Scientist: The target is the Integron Cassette Protein Hfx-Cass5 domain-containing protein: MIQTDNIKSIEIDREGKLHVVTDMTTYPMIYRTATEVHWDVDKHSLYSPKPREWSYIKWYSHILDVCKTECSCKLLLTTETTWVNVPEELKNEIIEITPENR

The starting minibinder is: SKKKTKEEKKIEEEIREEFVEKLMEQMVKRIPGITPRILIILKEWLKEYVENSNVEEQREILKSEDPDKEVVKFIKNNNIVAQFKNYLKRELKQ

Predicted starting complex, target first:
Amino acid sequence: MIQTDNIKSIEIDREGKLHVVTDMTTYPMIYRTATEVHWDVDKHSLYSPKPREWSYIKWYSHILDVCKTECSCKLLLTTETTWVNVPEELKNEIIEITPENR
Amino acid sequence: SKKKTKEEKKIEEEIREEFVEKLMEQMVKRIPGITPRILIILKEWLKEYVENSNVEEQREILKSEDPDKEVVKFIKNNNIVAQFKNYLKRELKQ
């Protein structure tokens, strides 16, 4: 029932959008079921808008939640997860709330 | 390489159409009690899914030794049945 996938990378792009790059699973239709969560086919990522009212960690948590509830997939951090343009404080917040794959 | 010719776009559309048909064959088997209305919704949803997906992966699956087996793996690896069922619940509730 609940599938897992690894997070390959977490990135903030030049537009300030948070991207969660998945290892295997794709979500090209997620935008039809989830508020402001989109799929970037070229980056292989789920992404959210540049923060305005919501913080980065709140958008990140939303991405994980919709992936789990709407797509039945739990996203996991690994020791191989890379980080691009993510401030250290945000990285620590993400690590605290994200389950790990061993 | 960056810009696609008219012929390359046509070939990609043919790949996407074939992939949709393969997906339809396998998805219908996995959705019990499917009605004609749901079939129409499924086909339109899968067309959009495939258009928003990587065509090179689709090409590799279709050229494989056993495309039907690879399509089944694709459906399972991406949780496509679950994604469609959740979409359908929202669509029918309006």

Nothing here is measured in a lab; every structure and outcome is a computed prediction.

The first mutant, E17K/K73E, reverses charges in binder helices 1 and 4, neither in steady contact with the target. Is it predicted to bind worse than its parent, the starting design?

Colleague: No, about the same. The new residues don't engage the target either, which probably explains it. The parent stays.

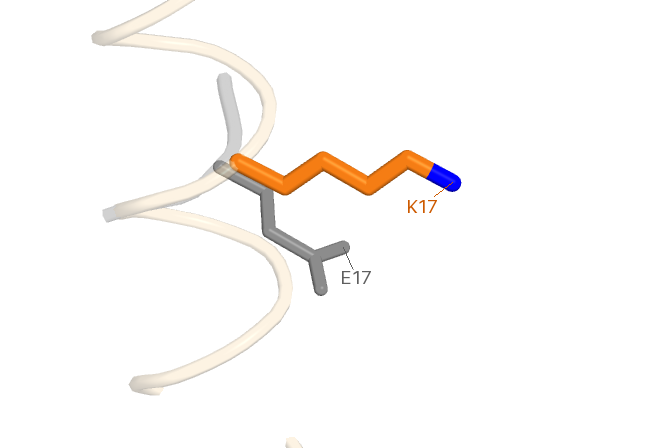
E17K is shown with the old side chain gray and the new one orange; target residues, blue in close-ups, are too distant to appear here. Dashes in these pictures mark polar contacts in a single prediction; a bond that most other predictions lack is treated as absent in the text.

Scientist: Binder loop residue N79 hydrogen-bonds to target Q3 and the backbone of target C71 and S72, while A82 in helix 5 grazes target E70 and S72. Is N79F/A82R better, worse or the same?

Colleague: Worse, by prediction, so it is dropped. The mutant has no reliable placement on the target. Phenylalanine's side chain cannot make asparagine's hydrogen bonds, though the bulky arginine may also contribute.

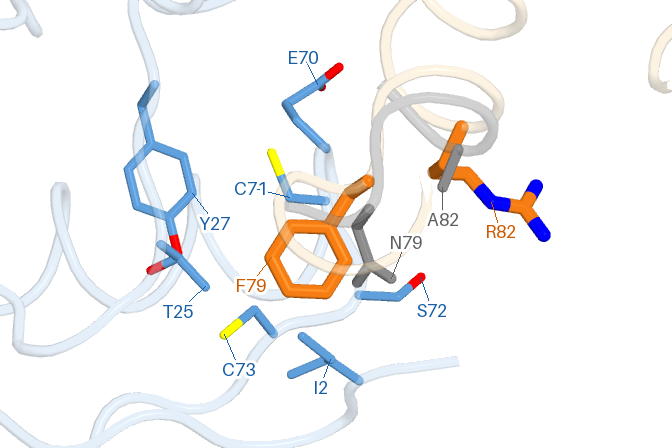
N79F/A82R is shown with target residues including E70, C71, S72 and C73.

Scientist: E48 in binder helix 2 lies against target M29, hydrogen-bonds to target Y31 and forms a salt bridge with target R32. R90 in helix 5 rests on target T33 and pairs with target E70. How does E48T/R90K look?

Colleague: Poor; predicted binding deteriorates, and the parent stands. The new contacts are uncertain, but threonine is short and uncharged, so it plausibly forfeits the salt bridge. Lysine keeps its charge but may not replace arginine fully.

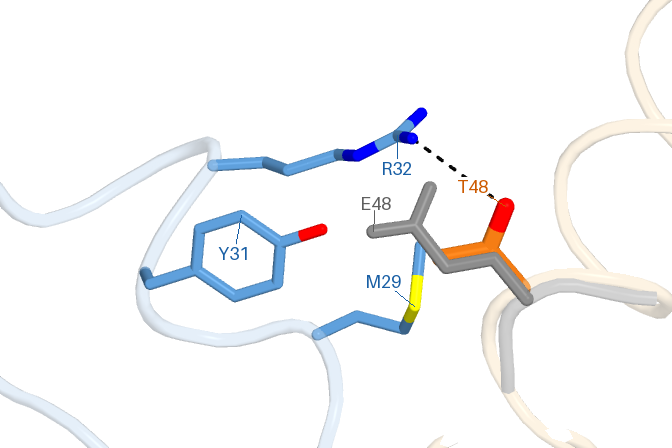
E48T is shown with target M29, Y31 and R32.

Scientist: N78 in binder helix 4 hydrogen-bonds to the backbone and side chain of target T26, and Y87 in helix 5 leans on target R32 and T33. Rate N78D/Y87F.

Colleague: Neutral for predicted binding, so it isn't kept. Aspartate retains both bonds, and phenylalanine covers the same patch, probably because each resembles the residue it replaces. Elsewhere, binder Y49 and Q83 lose their bonds to target T26, and binder N77 leaves target M24.

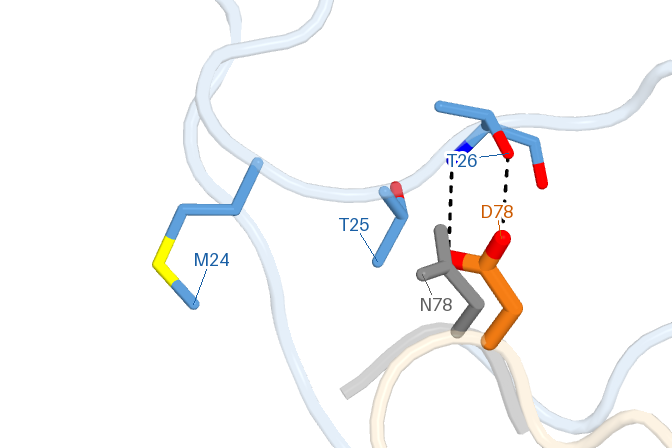
N78D is shown beside target M24, T25 and T26.

Scientist: N77 in binder helix 4 touches target M24 and bonds through its backbone to target Q3. Binder Y87 again starts against target R32 and T33. Is the binder worse after N77K/Y87F?

Colleague: No, it is predicted to bind better, and it becomes the parent. Both new residues keep the old contacts, while binder Q83 loses its bond to the backbone of target T26. The contacts don't explain the gain, and neither mutation can take the credit alone.

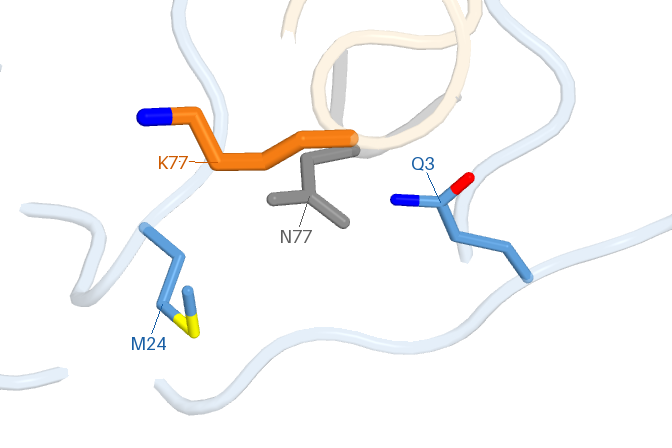
N77K is shown with target Q3 and M24.

Scientist: E7K/E13K reverses two charges in binder helix 1, both outside the interface. Is it better, worse or the same as the new parent?

Colleague: The same in predicted binding, so the parent is unchanged. Neither lysine finds a lasting partner on the target, suggesting that charge matters little here.

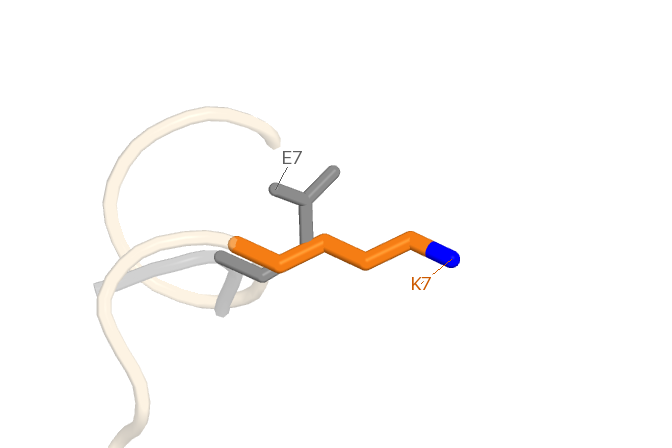
E7K is shown with no target residue near enough to draw.

Scientist: In binder helix 2, W45 sits against target M29, and N52 lightly brushes target P28, M29, Y31, W39 and V41. How does W45A/N52I look?

Colleague: Very poor; predicted binding falls sharply, and the pair is discarded. No dependable bound arrangement emerges. Alanine probably uncovers the methionine that the aromatic ring shielded, and branched isoleucine may fit badly where asparagine sat.

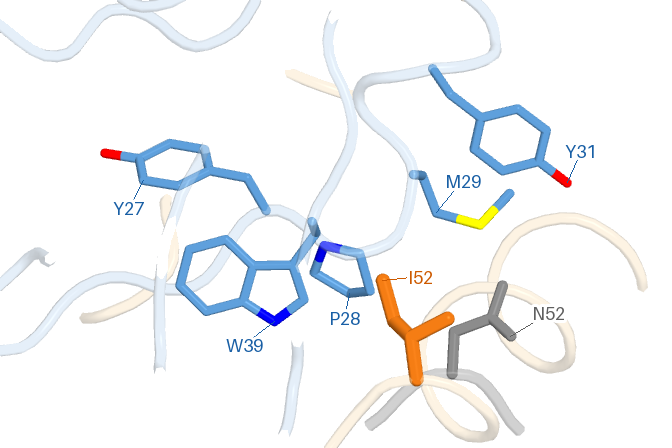
N52I, with the mutant laid onto the parent's pose, is shown near target Y27, P28, M29, Y31 and W39.

Scientist: Rate N78W/R90N. It replaces the binder's asparagine bonded to target T26 and its arginine that meets target T33 and E70.

Colleague: Very harmful to predicted binding, so it goes no further. The complex is too uncertain to read contacts from. Tryptophan may be too large for a site built on close hydrogen bonds, and neutral asparagine cannot form a salt bridge with target E70.

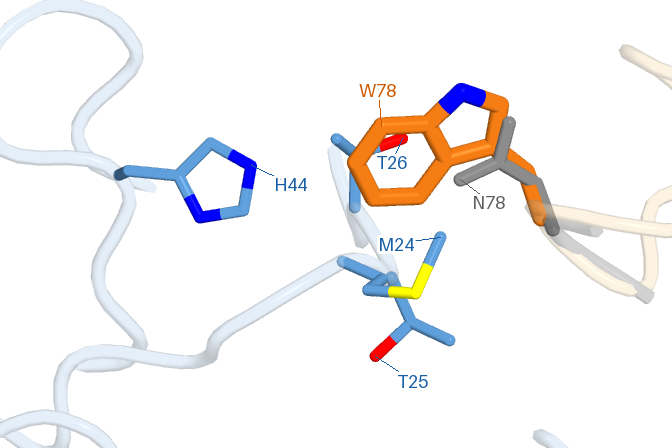
N78W, overlaid on the parent's pose, is shown with target M24, T25, T26 and H44.

Scientist: Binder N52 skims the patch around target P28, and F87 lies on target R32 and T33. Is the binder worse after N52F/F87D?

Colleague: Yes, it is predicted to bind far worse, and the parent remains. Its position on the target is unresolved. Aspartate gives up the ring's broad packing surface, while phenylalanine at 52 may crowd the target.

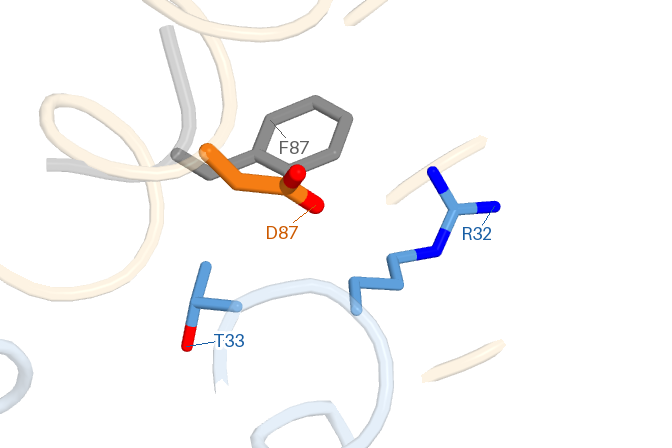
F87D is shown with target R32 and T33.

Scientist: Y49 in binder helix 2 hydrogen-bonds to target T26 and nestles against target P28 and M29, which binder N52 also grazes. Is Y49V/N52L better, worse or the same?

Colleague: Worse in the prediction, and not retained. V49 reaches only target M29, while L52 settles against target P28. Leucine's contact apparently cannot make up for a tyrosine that supplies both packing and a hydrogen bond, or leucine carries its own cost.

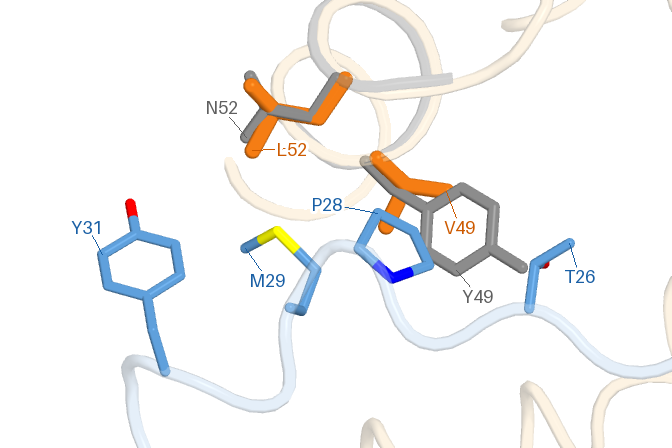
Y49V/N52L is shown with target T26, P28, M29 and Y31.

Scientist: How does Y49I/S53Y look? It removes that same tyrosine from target T26, P28 and M29, and enlarges a binder loop serine that just reaches target P28 and V41.

Colleague: Very poor; computed binding deteriorates greatly, so both are left behind. There is no trustworthy view of the new contacts. Like valine, isoleucine lacks the ring and hydroxyl, and the added bulk at 53 could compound the loss.

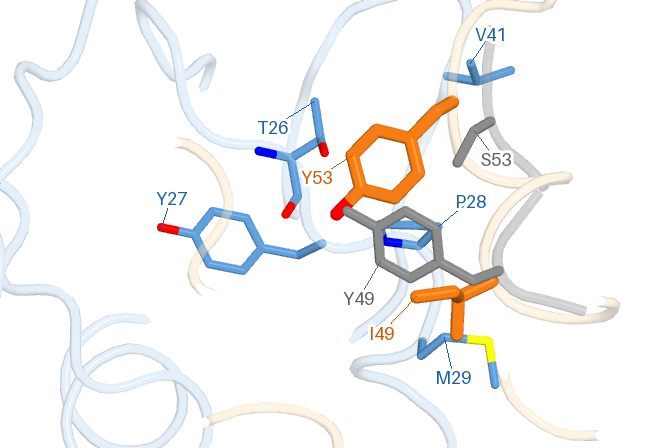
Y49I/S53Y, laid onto the parent's pose, is shown with target T26, Y27, P28, M29 and V41.

Scientist: N86 in binder helix 5 touches target E70 and hydrogen-bonds to its backbone, while neighbouring F87 covers target R32 and T33. Rate N86R/F87D.

Colleague: Harmful, the prediction says, and the parent holds. R86 gains a salt bridge with target E70 but loses the backbone bond. D87 touches target R32 without a salt bridge and loses target T33. Complementary charges seem a poor trade here for the original bond and aromatic packing.

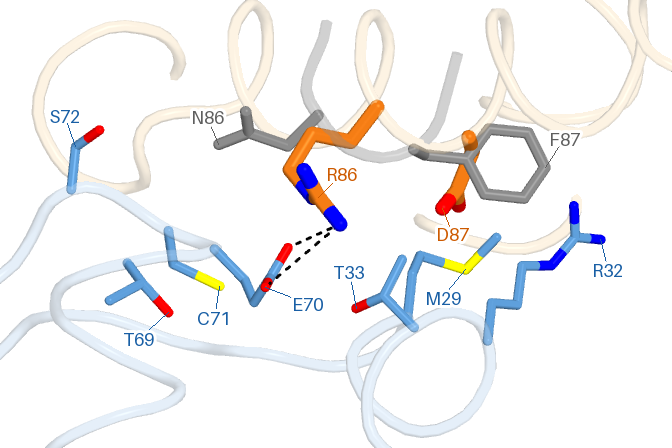
N86R/F87D is shown with target residues including R32, T33, T69 and E70.

Scientist: N78L/F87N changes the binder's asparagine at target T26 and its ring at target R32 and T33. Does it bind worse than the parent?

Colleague: Yes, predicted binding is weaker, so it is set aside. L78 rests against target T25 with no bonds to target T26, and N87 hardly reaches the ring's old partners. Binder Q83 regains its bond to the backbone of target T26, and binder E91 forms a salt bridge with target R32, but these apparently don't compensate.

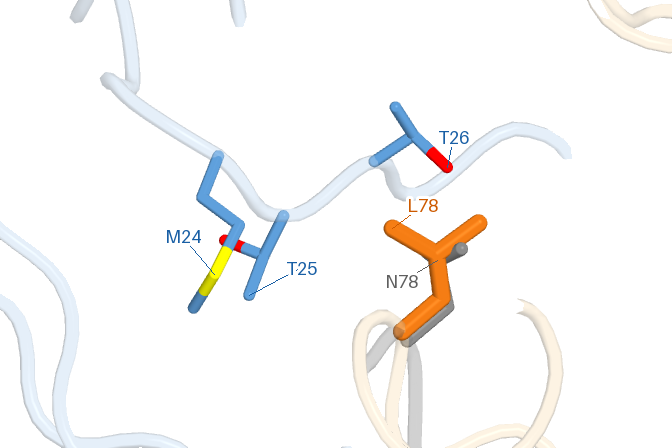
N78L is shown beside target M24, T25 and T26.

Scientist: Binder E48 meets target M29, Y31 and R32, and F87 meets target R32 and T33. Is E48D/F87L better, worse or the same?

Colleague: Far worse in predicted binding, and rejected. The binder has no clear placement. Aspartate keeps the charge and leucine stays hydrophobic, so the likely lesson is that reach or shape matters at one or both positions.

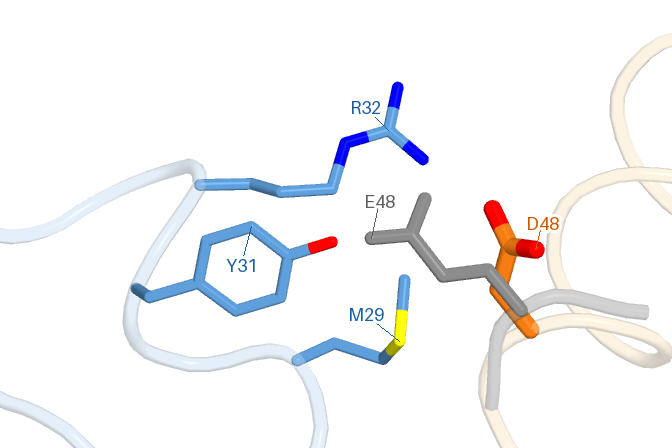
E48D is shown with target M29, Y31 and R32.

Scientist: K9 in binder helix 1 and K63 in helix 3 make no sustained contact with the target. How does K9L/K63N look?

Colleague: Unremarkable, with predicted binding about unchanged, so the parent continues. Both replacements also stay off the interface, presumably why they are tolerated.

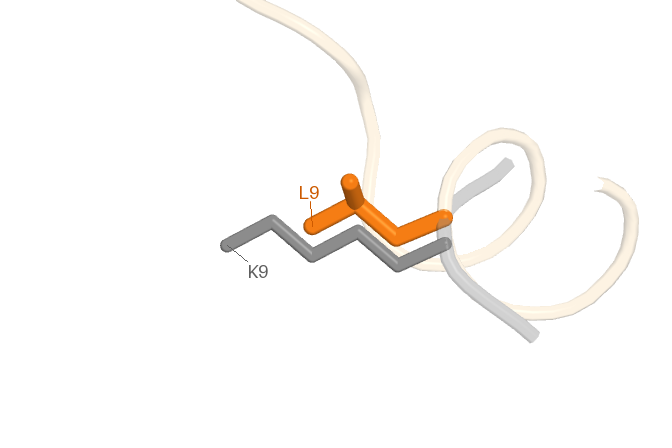
K9L is shown with no target residue within drawing distance.

Scientist: Rate N52I/N79L. Binder N52 sits lightly by target P28 and its neighbours, and N79 bonds to target Q3 and the backbone of target C71 and S72.

Colleague: Strongly harmful, as computed, so neither is adopted. I52 presses on target P28, and L79 on target Q3 and C73. The hydrogen bonds from position 79 disappear, as does binder K77's backbone bond to target Q3. Nonpolar contact probably cannot replace that network, though isoleucine may share the blame.

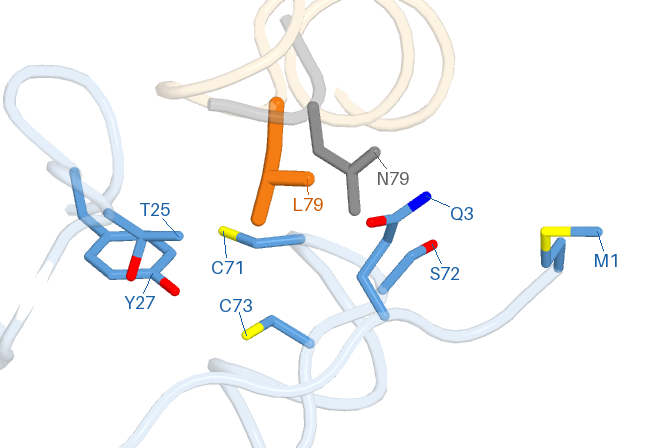
N79L is shown with target residues including Q3, C71, S72 and C73.

Scientist: Binder E48 engages target M29, Y31 and R32, while loop residue N54 only brushes target V41. Is the binder worse after E48F/N54G?

Colleague: Yes, it is expected to bind far worse, and the parent is kept. The new contacts can't be assigned. Phenylalanine offers neither glutamate's salt bridge nor its hydrogen bond, a plausible cause, and glycine may loosen the loop.

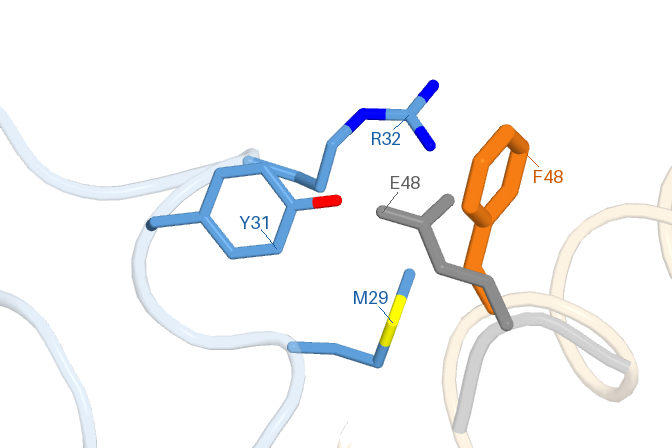
E48F is shown with target M29, Y31 and R32.

Scientist: Binder K77 touches target M24 and bonds through its backbone to target Q3, and N52 skirts target P28 and Y31. Is N52M/K77Y better, worse or the same?

Colleague: Worse by prediction, so it isn't carried forward. M52 lies against target P28 and Y31, while Y77 keeps lysine's contacts and adds target T25. The extra contact doesn't explain the decline. Every hydrophobic replacement at 52 so far accompanies a loss, though always alongside another mutation.

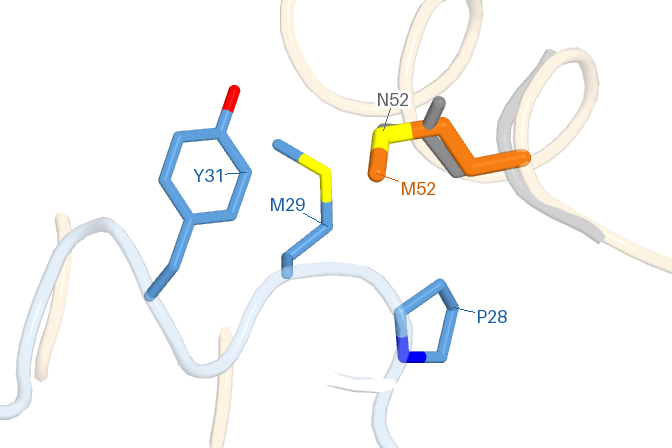
N52M is shown with target P28, M29 and Y31.

Scientist: Binder W45 rests on target M29, and A82 in helix 5 makes only glancing contact with target E70 and S72. How does W45Y/A82P look?

Colleague: Very promising: predicted binding improves greatly, and this becomes the parent. Y45 still covers target M29, and P82 fits against target S72. Binder K77 gains a backbone bond to target T25, while binder N79 loses its bond to target Q3. Proline may stiffen the start of helix 5, and the smaller ring may seat better, but their contributions can't be separated.

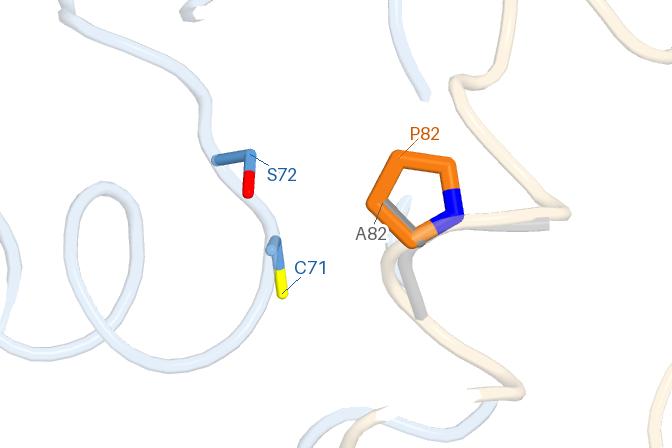
A82P is shown with target C71 and S72.

Scientist: Which design is best overall?

Colleague: The one carrying W45Y/N77K/A82P/Y87F, with a confidently modelled interface and far better predicted binding than the start. Its sequence is: SKKKTKEEKKIEEEIREEFVEKLMEQMVKRIPGITPRILIILKEYLKEYVENSNVEEQREILKSEDPDKEVVKFIKKNNIVPQFKNFLKRELKQ

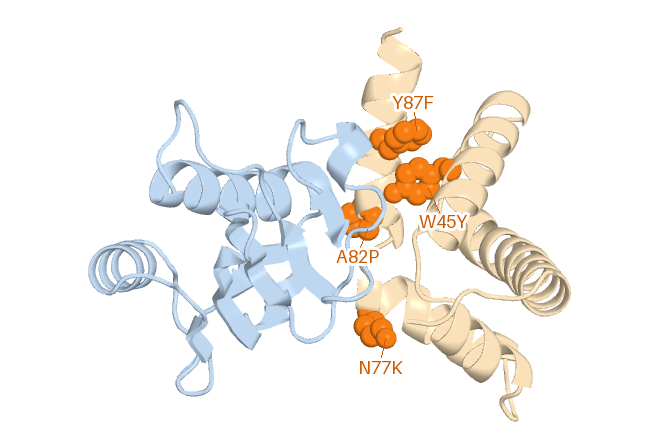
The final complex shows the target in pale blue and the binder in pale orange, with side chains changed from the start as orange spheres.

Scientist: What does this target want from a binder?

Colleague: The predictions favor aromatic rings at binder positions 45 and 49 over target M29, with Y49 also reaching target P28 and T26, and another ring at 87 against target R32 and T33. They favor long charged side chains for the salt bridges, binder E48 to target R32 and binder R90 to target E70. Small polar residues suit the target's exposed backbone: binder N78 at target T26, N79 at target C71 and S72, and N86 at target T69 and E70. The best design also has lysine at 77 beside target M24 and proline at 82 against target S72.

They disfavor removing those rings, shortening E48, or putting hydrophobic bulk at 52, 78 or 79, while the charge changes tried away from the interface make little difference. Since every mutant pairs two mutations, each preference for a single position remains an inference.